An antibody Fv against an HPr-rel-A system PqqD family protein

The Fv covered a largely acidic surface of its target, an HPr-rel-A system PqqD family protein from Pseudomonadota: the end of a helix, the loop running out of it and a neighbouring patch. All structures and outcomes here were computed, with each design judged at its predicted interface, and none was measured.

Target sequence: MALPRFSALPASALKRVSLGGLEAIYHVPSGITHLLAEPVPDLLDALAQLPPGESVTPAQVLALVAERFDIVGDEPGEAPEAVVAERLAELGALGLVVIARDA

Starting Fv: VH: QVQLVESGGGSVQPGRSLRLSCEASGFDFEYSLMHWVRQPPGKGLEWVSSITPSGAKTAYADSVKGRFTISRDNARNSLYLQMNSLRLEDTAFYYCAKLYRYILLGYGSFDYWGQGTLVTVSS VL: QSVLTQPPSASGTPGQRVTISCSGSSSNIDLDDVYWYQQLPGTAPKLLIYRDDERPSGVPDRFSGSRSGTSASLAISGLRSEDEADYYCAARPKPNWLKVVFGTGTKVTVL

Numbering runs sequentially along each chain, and residues marked heavy or light are the binder's. At the start, CDR-H1 and CDR-H2 met the target helix at L62, A66 and E67, while CDR-H3 followed the target loop from F69 to V72 and reached across to E38, P39 and D42.

Trial 1. Heavy Y31F/R101T/I103V changed a tyrosine resting on target L62 and A66, an isoleucine against target V72, and an arginine that paired with target D70 and hydrogen-bonded to the backbone from A66 to F69. Under these swaps, predicted binding was worse, and the starting design stayed the running best. The variant could not be placed reliably. Losing the arginine was the likeliest cause, though the swaps were not separated.

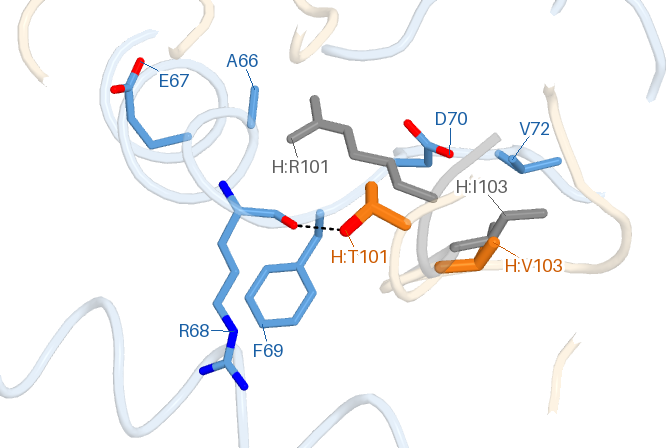
Heavy R101T/I103V beside target A66 to D70 and V72, with old side chains gray, new ones orange and target residues blue. Each close-up shows one of several predicted models, with close polar atoms joined by dashes; the text counts only contacts that most of the models share.

Trial 2. Heavy G108Y put a ring on a CDR-H3 glycine that had no persistent contact. Given this swap, the Fv was expected to bind worse, and it was not kept. No dependable pose emerged. Perhaps the loop, as it then stood, could not accommodate a large side chain there.

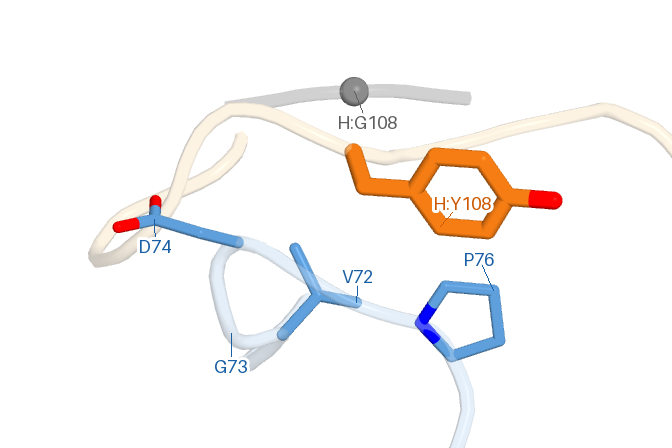
Heavy G108Y near target V72, G73, D74 and P76.

Trial 3. Heavy F110N replaced a CDR-H3 phenylalanine that leaned on target V72. Upon this swap, the complex was predicted to form more readily, and the variant became the running best. The asparagine only grazed target D70, I71 and V72, so contacts hardly explained the gain. A small polar group may have suited the neighbourhood of that aspartate better than a hydrophobic ring.

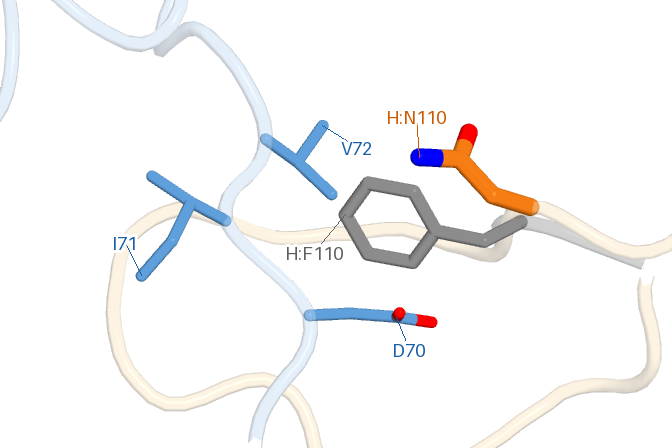
Heavy F110N with target D70, I71 and V72.

Trial 4. Heavy Y31F/R101A/Y102E/N110L altered the tyrosine on the target helix, the arginine at target D70, the new asparagine, and heavy Y102, which hydrogen-bonded to target E38 and lay against F69. The computed verdict on binding was much worse, and the swaps were dropped. There was no trustworthy pose to inspect, but removing a positive charge and adding a negative one plausibly suited this acidic surface poorly.

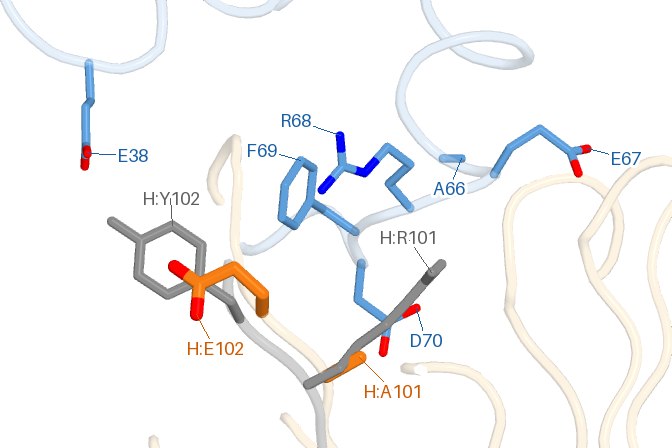
Heavy R101A/Y102E with target E38 and A66 to D70.

Trial 5. Heavy K57E/L104P/L105G/G108Y changed two positions without stable contacts, 57 and 108, and both CDR-H3 leucines. These lay against target residues including P39, V65, I71 and V84, and made backbone hydrogen bonds to target D70 and V72. The Fv bearing these swaps was predicted to stick better than the running best, and all four were carried forward. Heavy P104 sat against target E38, P39, D42 and F69, and the heavy G105 backbone bonded to E38. Heavy Y108 lay along target V72 to P76, hydrogen-bonding to the backbone, while heavy N110 gained a bond to target D70 and heavy E57 stayed unengaged. Since the tyrosine alone had hurt, proline and glycine may have reshaped the loop to make room for it.

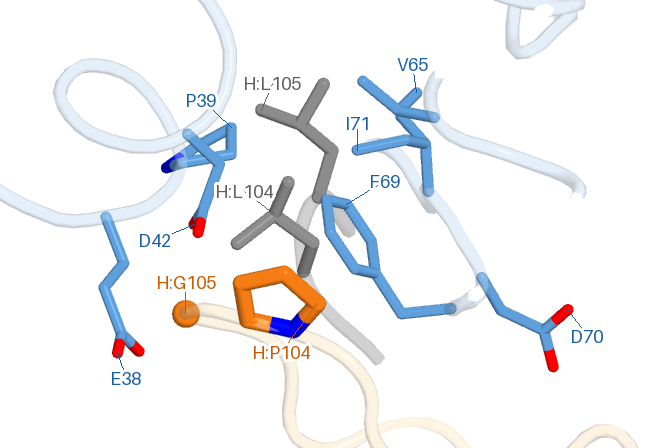
Heavy L104P/L105G among target E38, P39, D42, V65 and F69 to I71.

Trial 6. Light W97F shrank a CDR-L3 ring that touched target E67 and R68. The variant was predicted to keep roughly the affinity of the running best and was not adopted. Phenylalanine still reached target R68, although heavy N110 lost its bond to target D70. The larger ring apparently contributed little.

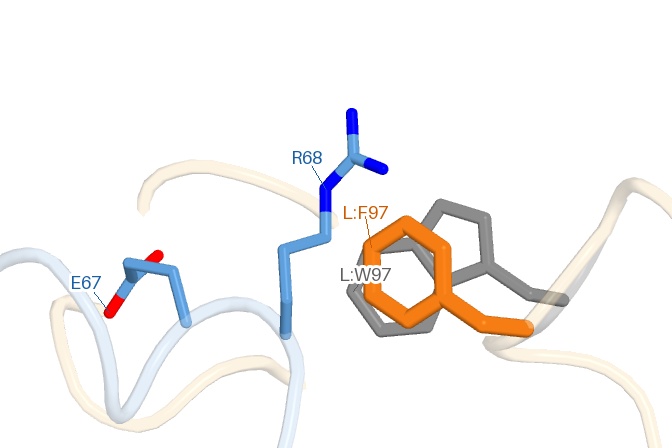
Light W97F beside target E67 and R68.

Trial 7. Heavy Y102R came with light N96D/W97F. The tyrosine had engaged target E38 and F69, the tryptophan target E67 and R68, and the asparagine nothing consistently. Under these swaps, modelled binding was better, and all three entered the running best. Heavy R102 formed salt bridges with target E38 and D42 and retained the backbone bond to D70. Neither light residue held a contact, heavy N110 lost its hydrogen bond, and heavy E57 came near the like-charged target E67. With light W97F about neutral alone, the arginine's pairing with the acidic patch was the probable source of the gain.

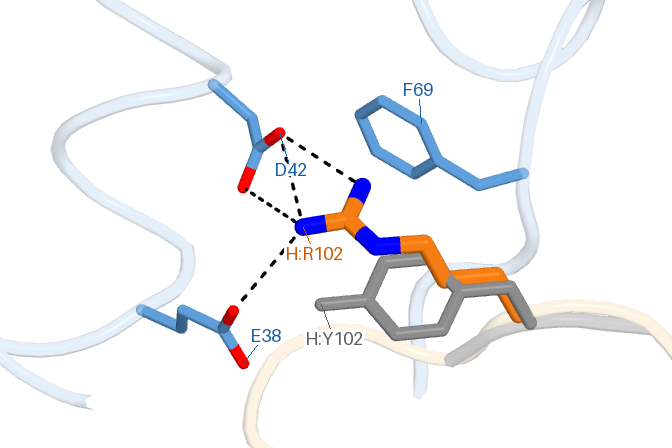
Heavy Y102R with target E38, D42 and F69.

Trial 8. Heavy A56G removed a CDR-H2 methyl group that brushed target E67. Given this swap, the Fv was expected to bind about the same, and the alanine stayed. Glycine made no lasting contact, suggesting that the original touch mattered little.

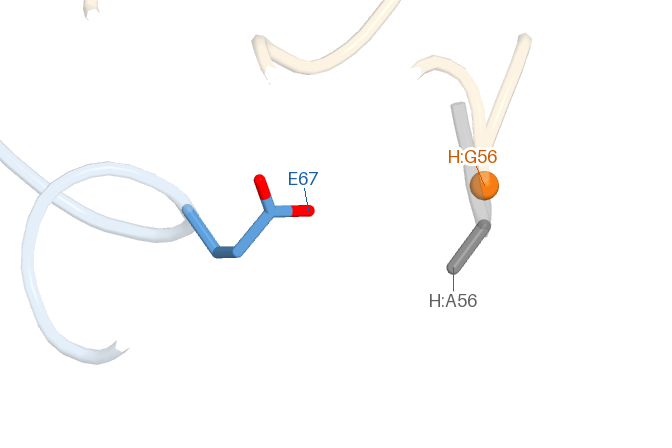
Heavy A56G near target E67.

Trial 9. Heavy Y100E replaced a CDR-H3 tyrosine that had no regular partner on the target. Upon this swap, the modelled complex formed less readily, so the tyrosine was retained. Glutamate found no partner either, leaving the loss unexplained by contacts. Repulsion from target D70, or poorer support for the loop, could have been responsible.

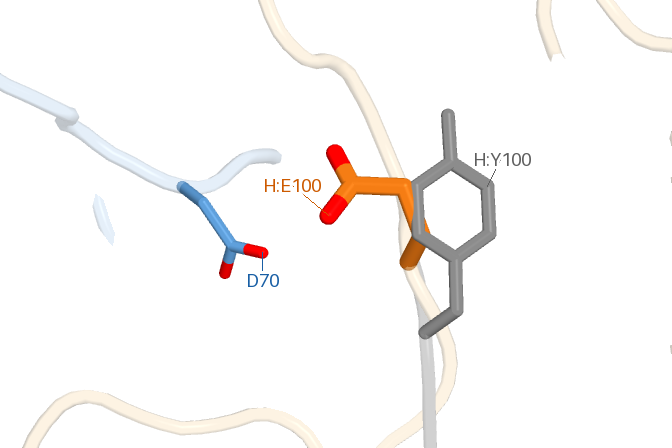
Heavy Y100E with target D70.

Trial 10. Heavy P53K changed the CDR-H2 proline seated against target A66 and E67. The verdict on predicted binding was a large decline, and the swap was discarded. The Fv had no reliable placement. A long, charged lysine probably fitted badly so close to the helix, and the loop may also have needed proline's rigidity.

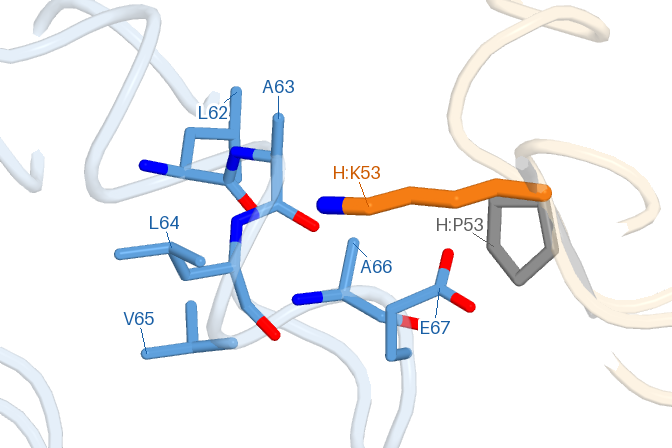
Heavy P53K, laid onto the earlier design's pose, beside target L62 to E67.

Trial 11. Heavy L33A/Y100E and light L31S changed three residues, none in sustained contact with the target. The Fv bearing them was predicted to stick far worse than the running best and was set aside. Heavy E100 just reached target D70, heavy R101 traded its packing against D70 for extra hydrogen bonds, and heavy P104 lost target D42. The fall exceeded that with heavy Y100E alone, so one or both leucines may have helped to brace the loops.

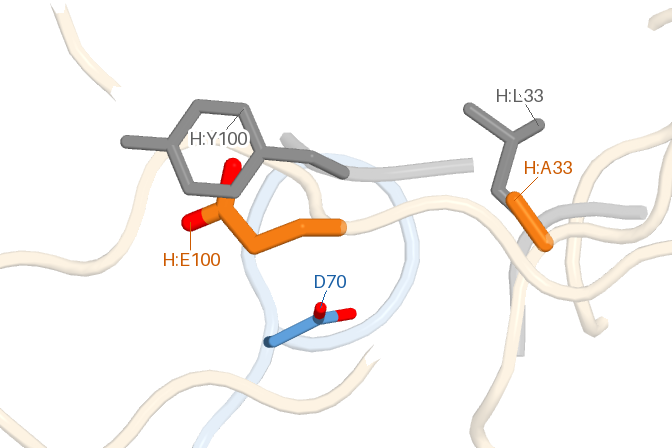
Heavy L33A/Y100E with target D70.

Trial 12. Heavy T52N/R101N/I103Y/P104I changed the threonine bonded to target E67, the arginine paired with D70, the isoleucine over D70 and V72, and the proline at the E38 patch. The variant was predicted to lose affinity and was not kept. Heavy N52 and Y103 preserved their predecessors' partners, and heavy I104 settled against target L43, V65, F69 and I71. However, heavy N101 bonded only to the target R68 backbone, and heavy G105 let go of target E38. The new packing probably could not repay the lost salt bridge and hydrogen bonds.

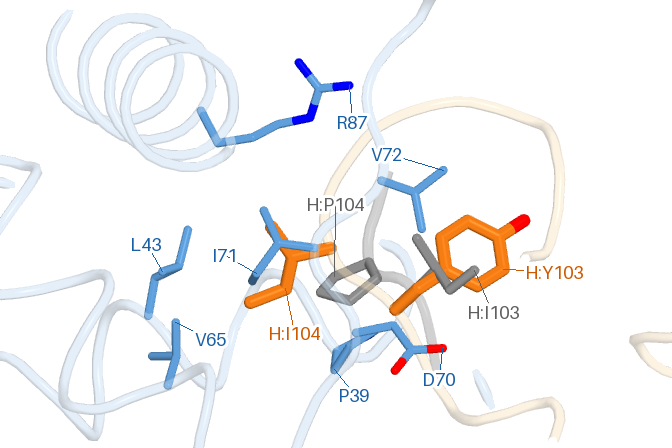
Heavy I103Y/P104I, with the old binder laid onto the new pose, near target L43, V65 and D70 to V72.

Trial 13. Heavy E30Q and light D30G/K94Y removed charges from CDR-H1, CDR-L1 and CDR-L3, at positions with no firm target contact. Under these swaps, computed binding was far worse, and the running best stood. The new residues were equally unengaged, so the contacts offered no explanation.

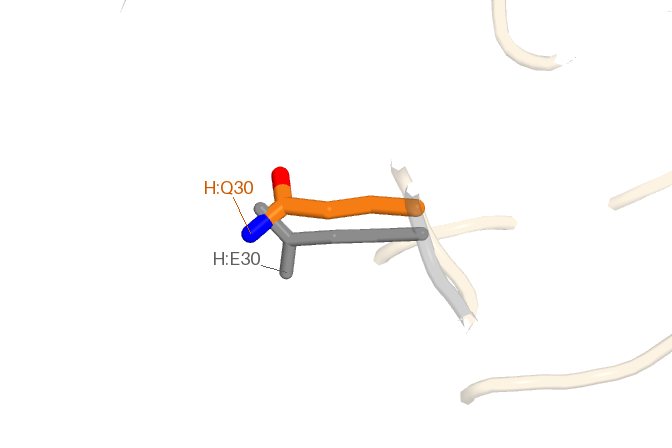
Heavy E30Q, with no target residue close enough to draw.

Trial 14. Heavy A56G/Y107G came with light P93D. The alanine had skimmed target E67 and the tyrosine target V72, while the proline had no settled contact. Given these swaps, the Fv was expected to bind much as before, and none was adopted. Heavy G107 still skimmed V72, the other two held no contact, heavy I103 lost target D70, and heavy E57 no longer sat near target E67. The replaced side chains seemed dispensable, unless small effects cancelled.

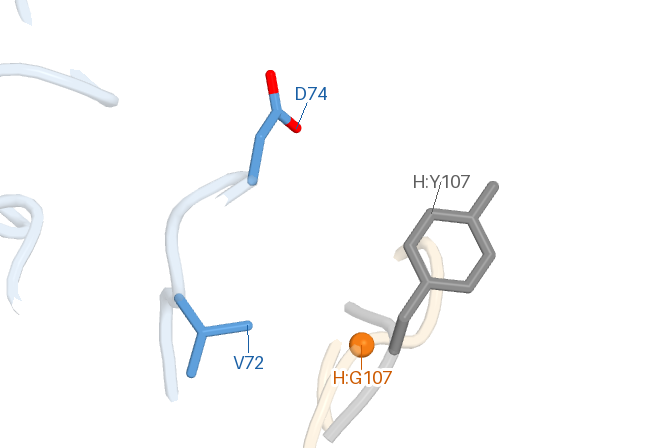
Heavy Y107G near target V72 and D74.

Trial 15. Heavy R101S/R102Y/P104L/G105L shortened the arginine at target D70 and returned three residues facing the E38 patch to their starting identities. Upon these swaps, the complex was predicted to form far less readily, and they were rejected. No credible pose was found. Losing both arginines was a likely cause, and the leucines again accompanied heavy Y108, as in trial 2.

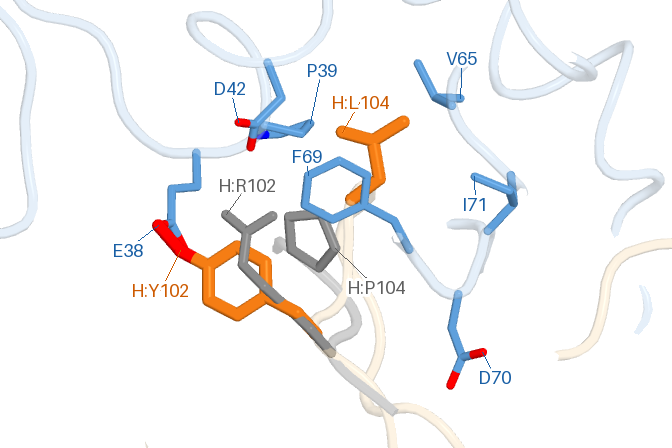
Heavy R102Y/P104L among target E38, P39, D42, V65 and F69 to I71.

The best design overall came from trial 7. It carried heavy K57E/Y102R/L104P/L105G/G108Y/F110N and light N96D/W97F, had a confidently modelled interface, and was predicted to bind far better than the start.

Final Fv: VH: QVQLVESGGGSVQPGRSLRLSCEASGFDFEYSLMHWVRQPPGKGLEWVSSITPSGAETAYADSVKGRFTISRDNARNSLYLQMNSLRLEDTAFYYCAKLYRRIPGGYYSNDYWGQGTLVTVSS VL: QSVLTQPPSASGTPGQRVTISCSGSSSNIDLDDVYWYQQLPGTAPKLLIYRDDERPSGVPDRFSGSRSGTSASLAISGLRSEDEADYYCAARPKPDFLKVVFGTGTKVTVL

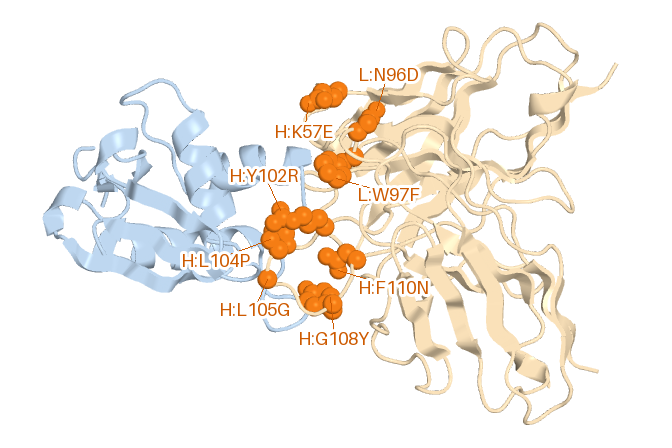
The whole final complex, with the target pale blue, the binder pale orange and side chains that differ from the start as orange spheres.

The predictions favored a CDR-H3 that met the target's acids with positive charge: heavy K98 and R101 at target D70, and heavy R102 at target E38 and D42. They also favored heavy P104 and G105 together with a tyrosine at heavy 108 lying along the target loop, and a small polar residue at heavy 110. On the target helix, the best design kept heavy Y31 and the compact P53 against A66, with the hydroxyl-bearing heavy T52 and S54 bonded to E67. Heavy E57 paired with target R68, though close to E67.

The predictions argued against lysine at heavy 53, glutamate at heavy 100, and heavy Y108 alongside the original leucines. Every variant lacking heavy R101 fared worse, although that swap was never made alone. Nor was a lack of contact a guarantee of safety: the grouped swaps involving heavy L33 and light L31, or heavy E30 and light D30 and K94, were predicted to weaken binding greatly.